Researcher: How does a binder hold a surface made largely of alanine, glycine and proline, with charged side chains scattered around them? The target is a putative Se/S carrier protein-like domain-containing protein from Coriobacteriaceae, and the binder is a nanobody.

Target sequence: MLLAALRPPRPRTPHTVVSFTSTFDAMEAERLCQQAGVPGRIIPLPVEITAECGLAWSMPPDDETRAAFLAAVEGHLVPDGLYTLLV

Starting nanobody: EVQLVESGGGLVQPGGSLTLSCAASGFTISTYITAWYRQAPGKKRELVAGILINGGPYYMDSVKGRFTISRDNAKNSVYLQMNSLRAEDTAVYYCATMSPDNDPYSGSGGLSDLWGQGTLVTVSS

The predicted pose of the binder on its target:
Amino acid sequence: MLLAALRPPRPRTPHTVVSFTSTFDAMEAERLCQQAGVPGRIIPLPVEITAECGLAWSMPPDDETRAAFLAAVEGHLVPDGLYTLLV
Amino acid sequence: EVQLVESGGGLVQPGGSLTLSCAASGFTISTYITAWYRQAPGKKRELVAGILINGGPYYMDSVKGRFTISRDNAKNSVYLQMNSLRAEDTAVYYCATMSPDNDPYSGSGGLSDLWGQGTLVTVSS
């Protein structure tokens, strides 16, 4: 039996995951990012961040995407937290 | 053929100004985030400034107030106006596009494979 035979078919990879104080801010962040061209997607809020249900923004992990995200939301909302997670 | 071509680099005295150009061919530059990077000898390449698809600019702290990024859609080009240049601004400057991929499981990072060849800026007294 190969050690790799039990790996998931889709490997999880590092992402910057952004949390928000409300689902309204999460949806607004998605809207702003889509208009600005910032890559990413809304995901369920990961349990690694909190046990509460909610929404998060997941995007590529590089500093350039982070800078673009922060520029896109500036003046519209303040993110609750930014995390690097495997998703 | 898809490409980005930087131009406008040169030798300038401290306090001087230069305008860098990033001309796109084979695609429409306004459909991507475009950013300027620089790499000084012996240093890592660093982000300098970018312009969002909606036209919103952003800057690293080291250049805020001195550099201005802009886009001219009719010329399919992005520009970096550099004022009040300092010796520490000496570097090769590159432009690059960022994919607007909204799938968090696609490829590595937001950087694209499309980069220009670079243009040298030397700030020397």

Modeller: Such small residues leave backbone accessible and offer shallow nonpolar patches to cover. All structures and outcomes here are computed predictions, with none measured experimentally. Numbering is sequential along each chain, not an antibody scheme, and the baseline is the best design so far.

Researcher: Would the variant with Ile53→Asp, Tyr58→Phe and Leu111→Val bind more weakly than the start, or more strongly?

Modeller: Far more weakly, by prediction. In the binder's CDR2, Ile53 rests against target Ala36 and Gly37, and Tyr58 covers target Ala67, Ala68 and Ala71. Binder Leu111 is peripheral. The variant has no reliable pose, and no single mutation can be blamed.

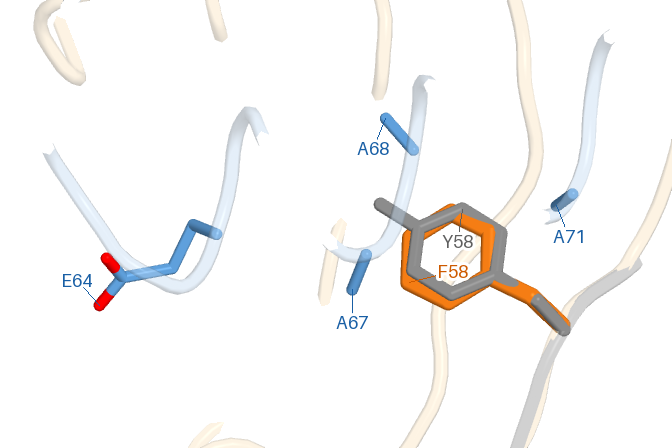
Tyr58→Phe overlaid on the baseline pose, with the old side chain gray, the new one orange, and target Glu64, Ala67, Ala68 and Ala71 blue. Each close-up shows one of several predicted models, with close polar atoms joined by dashes; the description keeps to bonds found in a majority of the models.

Researcher: Is Pro100→Tyr likely to gain or lose affinity?

Modeller: It is predicted to lose affinity. Pro100, in CDR3, only grazes target Pro39, so its contacts explain little, and the variant's placement is uncertain. Proline's rigidity may help shape the loop.

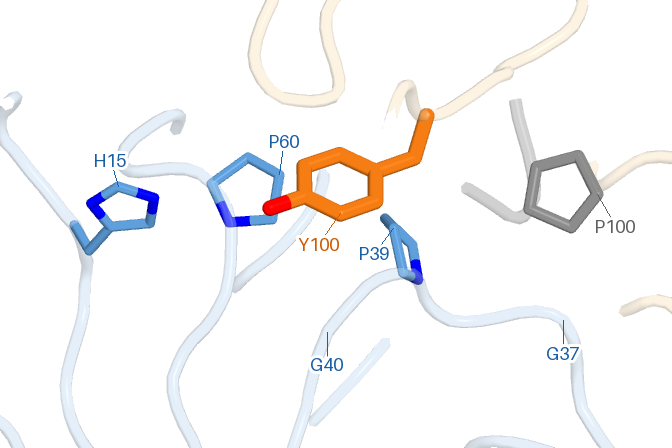
Pro100→Tyr overlaid on the baseline pose, near target His15, Pro39 and Pro60.

Researcher: Could Tyr58→Ile cost the binder some grip?

Modeller: Yes, the modelled grip loosens greatly, leaving no dependable pose. A flat ring can spread across the target's helical alanines, which branched isoleucine probably cannot match.

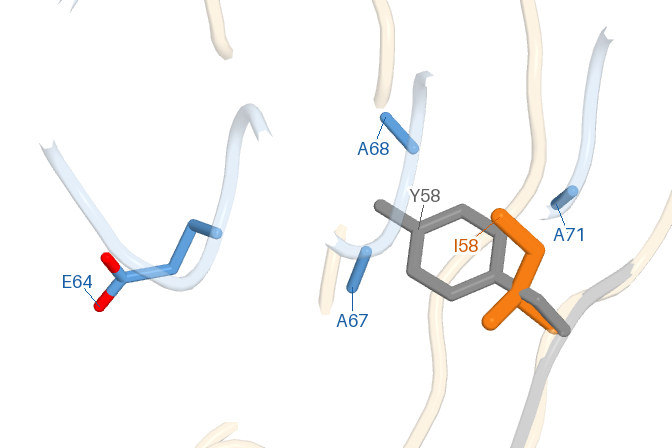
Tyr58→Ile overlaid on the baseline pose, beside target Ala67, Ala68 and Ala71.

Researcher: Would Tyr105→Arg make binding weaker or stronger?

Modeller: Much weaker, the prediction says. This CDR3 tyrosine lies against target Arg10 and Val87. Arginine might repel Arg10, though its own contacts are unresolved.

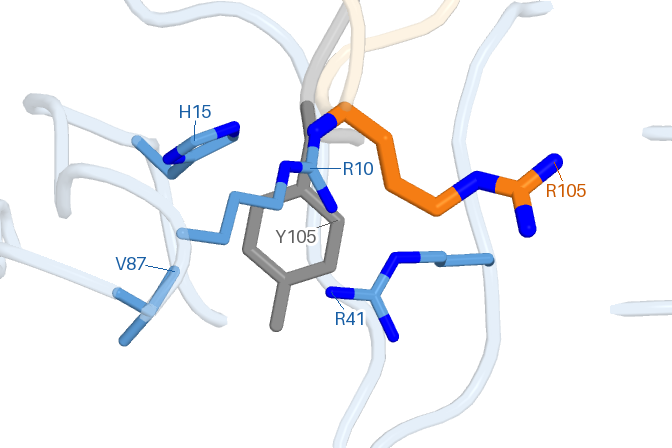
Tyr105→Arg with target Arg10, His15, Arg41 and Val87.

Researcher: Does Tyr58→Asp stand to gain affinity or lose it?

Modeller: A large loss is expected, with no settled pose. Aspartate is short and charged, so it presumably leaves the alanine patch uncovered, and it may also repel target Glu64.

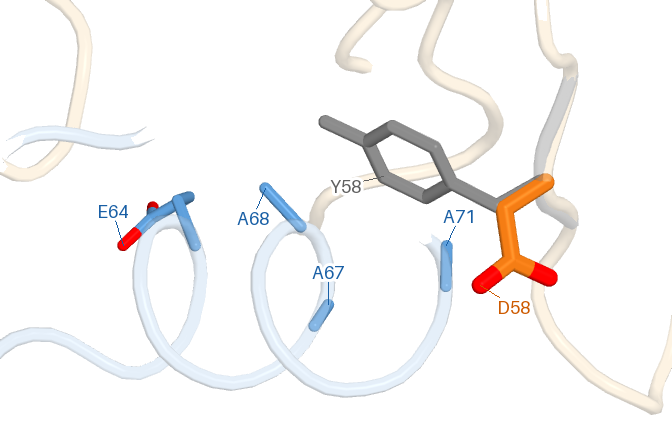
Tyr58→Asp overlaid on the baseline pose, near target Glu64, Ala67, Ala68 and Ala71.

Researcher: Could Asn102→Tyr loosen the hold on the target?

Modeller: No, the predicted hold tightens greatly. Asn102, in CDR3, has no lasting contact, whereas tyrosine hydrogen-bonds to target His15 and packs against it, Pro39, Gly40, Arg41 and Pro60. The ring seems to fill space that asparagine cannot reach while supplying a polar tip. Elsewhere, binder Ile33 gains contact with target Ala36, and binder Pro104 loses its backbone hydrogen bond to His15. This variant becomes the baseline.

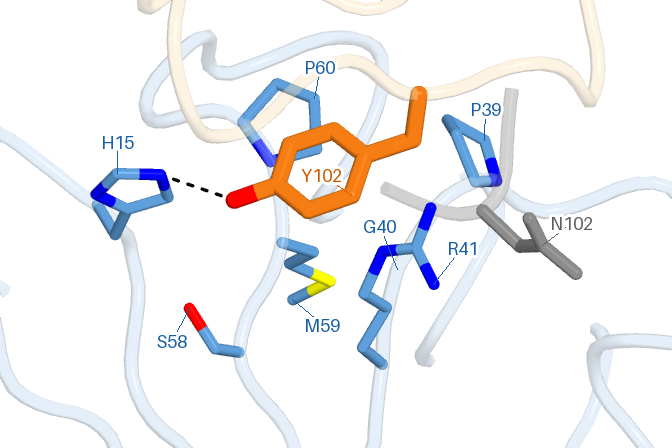
Asn102→Tyr among target His15, Pro39, Gly40, Arg41 and Pro60.

Researcher: Would Ile33→Leu, Ile53→Glu and Pro100→Arg together weaken or strengthen binding?

Modeller: They are predicted to weaken it sharply. In the baseline, CDR1's Ile33 touches target Ala36, Gly37 and Val38, and binder Ile53 and Pro100 also meet Gly37. New charges may suit this uncharged stretch poorly, but no trustworthy pose emerges and the effects cannot be separated.

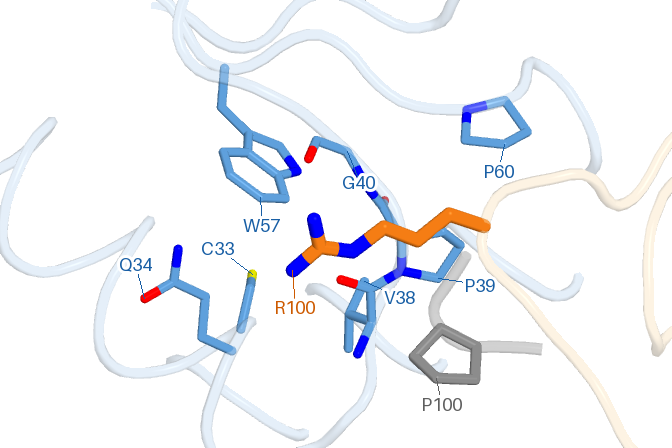
Pro100→Arg overlaid on the baseline pose, near target Val38, Pro39, Gly40 and Trp57.

Researcher: Is affinity likely to rise or fall with Ile53→Val, Ser99→Asn and Tyr105→Arg?

Modeller: Computed affinity falls steeply, and the pose is uncertain. Binder Ile53 contacts target Ala36 and Gly37, binder Ser99 only brushes the surface, and binder Tyr105 now leans on target Arg10 and Pro11. The arginine is a plausible culprit, given its earlier result alone.

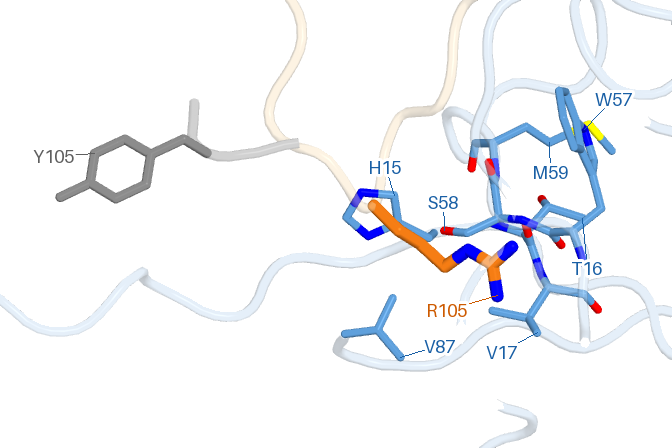
Tyr105→Arg overlaid on the baseline pose, near target His15, Trp57, Ser58 and Val87.

Researcher: Could Ile33→Val, Leu52→Trp and Tyr105→Asp cost some grip?

Modeller: Yes, a great deal in the prediction, which gives no firm placement. CDR2's Leu52 nestles among target Ala36, Ala68, Ala71 and Ala72, where tryptophan may be too bulky. Shortening binder Ile33 or removing the ring beside target Arg10 could also contribute.

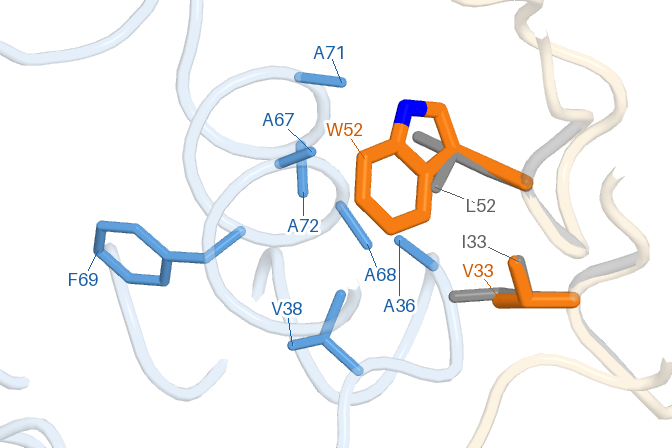
Leu52→Trp and Ile33→Val overlaid on the baseline pose, with target Ala36, Val38, Ala68, Ala71 and Ala72.

Researcher: Would a variant with Tyr58→His, Asp101→Ser and Gly109→Glu be a weaker or stronger binder?

Modeller: A far weaker one, as modelled, with no clear pose. Binder Asp101 and Gly109 merely skim target Pro39 and Pro60, respectively. Histidine, smaller and more polar than tyrosine, may cover the alanines less well, although it is not tested alone.

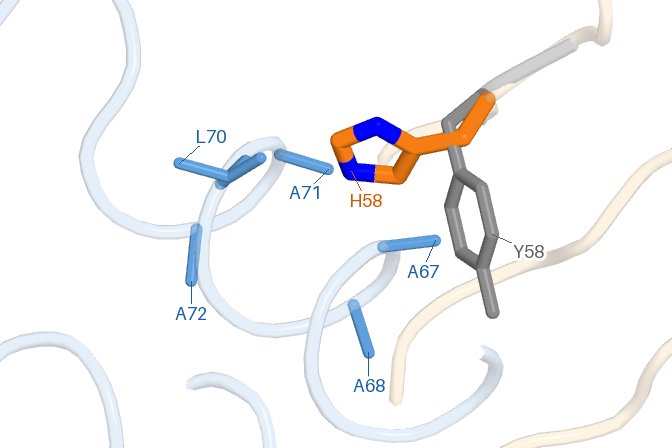
Tyr58→His overlaid on the baseline pose, beside target Ala67, Ala68 and Ala71.

Researcher: Should Ser99→His gain or lose affinity?

Modeller: It is expected to lose affinity. This CDR3 serine lightly touches target Gly37 and Pro39, and histidine keeps only the faint Pro39 contact. That small difference does not clearly explain the loss.

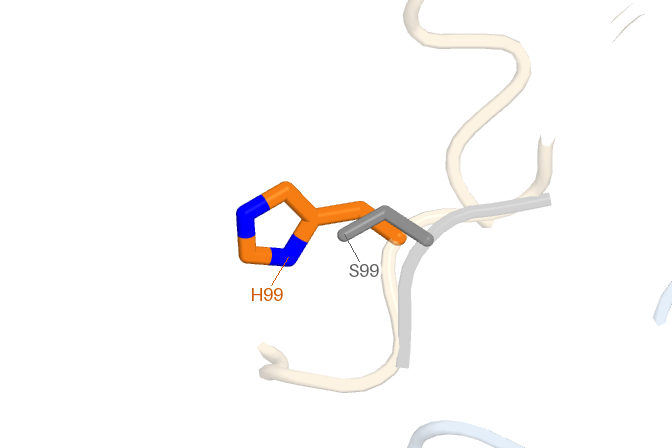
Ser99→His, with no target residue close enough to be drawn.

Researcher: Could Ile53→Asp alone cost the binder some hold?

Modeller: Yes, the computed hold slackens severely, and the pose becomes unreliable. Besides packing, Ile53 shares a backbone-to-backbone hydrogen bond with target Ala36. Aspartate could in principle keep that bond, but its charge is probably unwelcome beside the carbonyls at the end of a target helix.

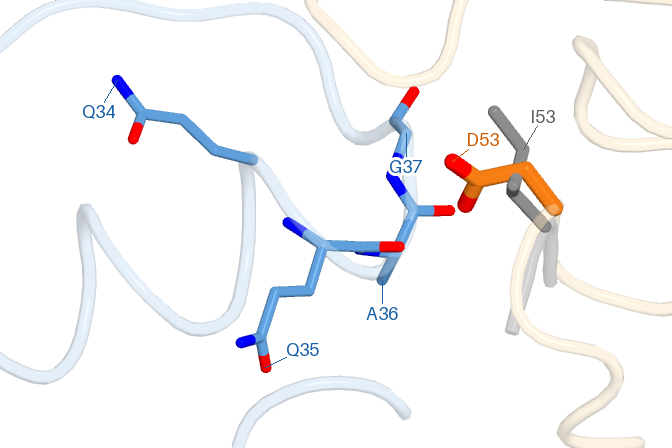
Ile53→Asp overlaid on the baseline pose, beside target Gln35, Ala36 and Gly37.

Researcher: Would Ile53→Val, Gly110→Arg and Leu111→Gly bind more weakly than the baseline, or more strongly?

Modeller: More strongly, by prediction. In CDR3, Gly110 scarcely reaches target Pro39, Pro60 and Thr65. Arginine lies against both prolines, hydrogen-bonds to Thr65 and forms a salt bridge with target Asp62, using both its hydrocarbon stem and its charged tip.

Binder Val53 keeps the backbone bond and packing with Ala36, though neither it nor binder Pro100 now packs against Gly37. Binder Gly111 gives up leucine's marginal contact with target Glu64. The arginine's contacts suggest an explanation, but no variant isolates it. All three mutations join the baseline.

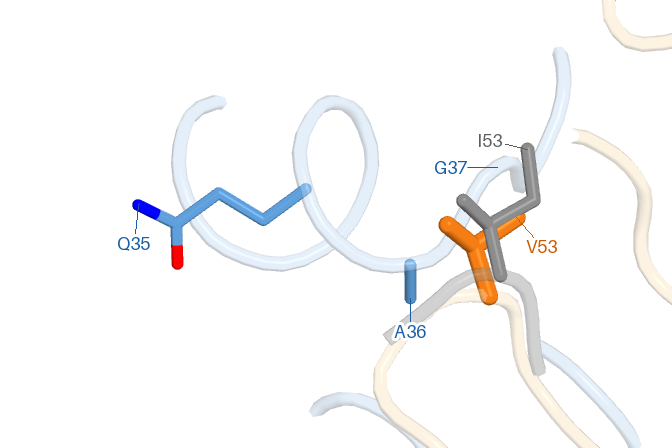
Ile53→Val beside target Gln35, Ala36 and Gly37.

Researcher: Are Asn54→Asp, Tyr102→Phe and Pro104→Ala likely to raise or lower affinity?

Modeller: They lower predicted affinity greatly, leaving no credible pose. In this baseline, binder Tyr102 hydrogen-bonds to target His15 and Ser58, so losing its hydroxyl may matter. Binder Asn54 and Pro104 make only glancing contacts, but added charge near target Ala36 or a floppier CDR3 could hurt too.

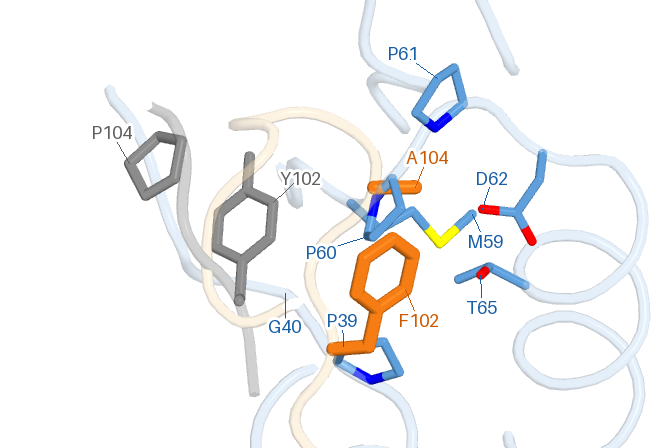
Tyr102→Phe and Pro104→Ala overlaid on the baseline pose, near target Pro39, Gly40, Met59 and Pro60.

Researcher: Could Ser99→Asp weaken the grip?

Modeller: Yes, the modelled grip is far looser. Serine hardly touches target Pro39, and aspartate cannot be placed with confidence, so contacts offer no explanation. Since histidine also loses, the loop may need a small, neutral residue here.

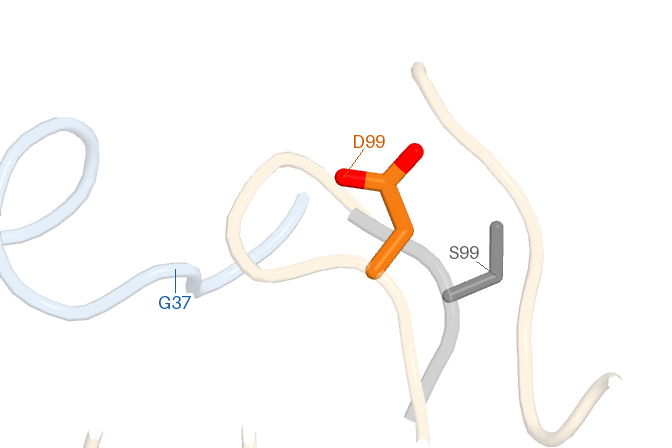
Ser99→Asp overlaid on the baseline pose, near target Gly37.

Researcher: Would binding be weaker or stronger with Leu52→Val, Val53→His and Pro104→Gln?

Modeller: Much weaker is the prediction, with the pose unresolved. Valine may fall short of the alanines that binder Leu52 reaches, histidine may fit poorly against target Ala36, and glutamine may relax CDR3. Their shares are unknown.

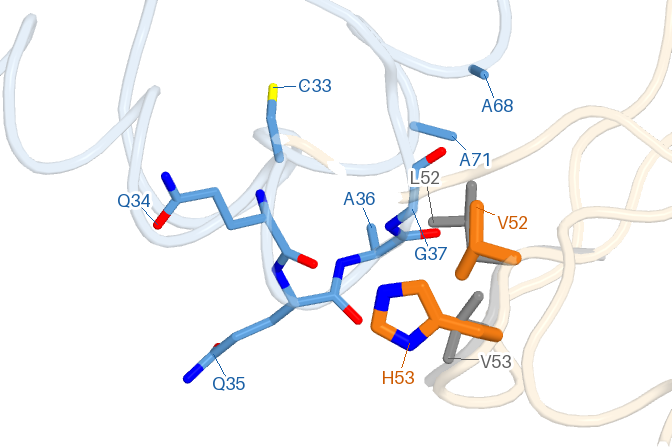
Leu52→Val and Val53→His overlaid on the baseline pose, with target Ala36, Gly37, Ala68 and Ala71.

Researcher: Is the variant with Leu52→Val, Tyr105→Phe and Ser106→Glu likely to gain or lose affinity?

Modeller: It is expected to lose heavily, and has no convincing pose. Binder Leu52 is shortened again, the ring against target Arg10 loses its hydroxyl, and binder Ser106, which lacks a stable contact, becomes charged. Both variants with Val52 fare poorly, which hints that reach matters without proving it.

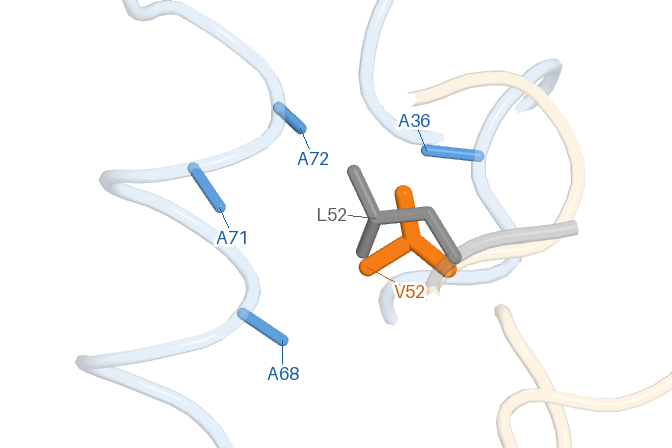
Leu52→Val overlaid on the baseline pose, among target Ala36, Ala68, Ala71 and Ala72.

Researcher: Which design ranks best overall?

Modeller: The one carrying Ile53→Val, Asn102→Tyr, Gly110→Arg and Leu111→Gly. Its predicted binding is far better than the start's, and its interface is modelled with confidence.

Its sequence: EVQLVESGGGLVQPGGSLTLSCAASGFTISTYITAWYRQAPGKKRELVAGILVNGGPYYMDSVKGRFTISRDNAKNSVYLQMNSLRAEDTAVYYCATMSPDYDPYSGSGRGSDLWGQGTLVTVSS

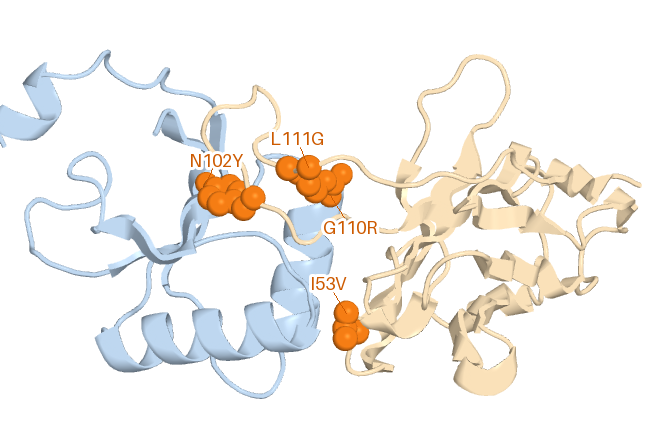
The whole final complex, with the target pale blue, the binder pale orange and side chains that differ from the start as orange spheres.

Researcher: What does this target want from a binder?

Modeller: The predictions favor close nonpolar cover of its alanines, through leucine at binder position 52 and tyrosine at 58. Position 53 suits isoleucine or valine, with its backbone bonded to target Ala36. Binder Ile33, Tyr37, Leu47 and Met98 add packing, though none is tested alone.

In CDR3, they favor tyrosine at 102 most clearly, combining ring packing with hydrogen bonds to target His15 and Ser58. They also favor keeping Tyr105 against target Arg10 and, less certainly, having arginine at 110 to reach target Asp62.

They disfavor aspartate at binder positions 53, 58 and 99, isoleucine at 58, arginine at 105, and bulky rings at 99 or 100, even though those two positions make little contact with the target.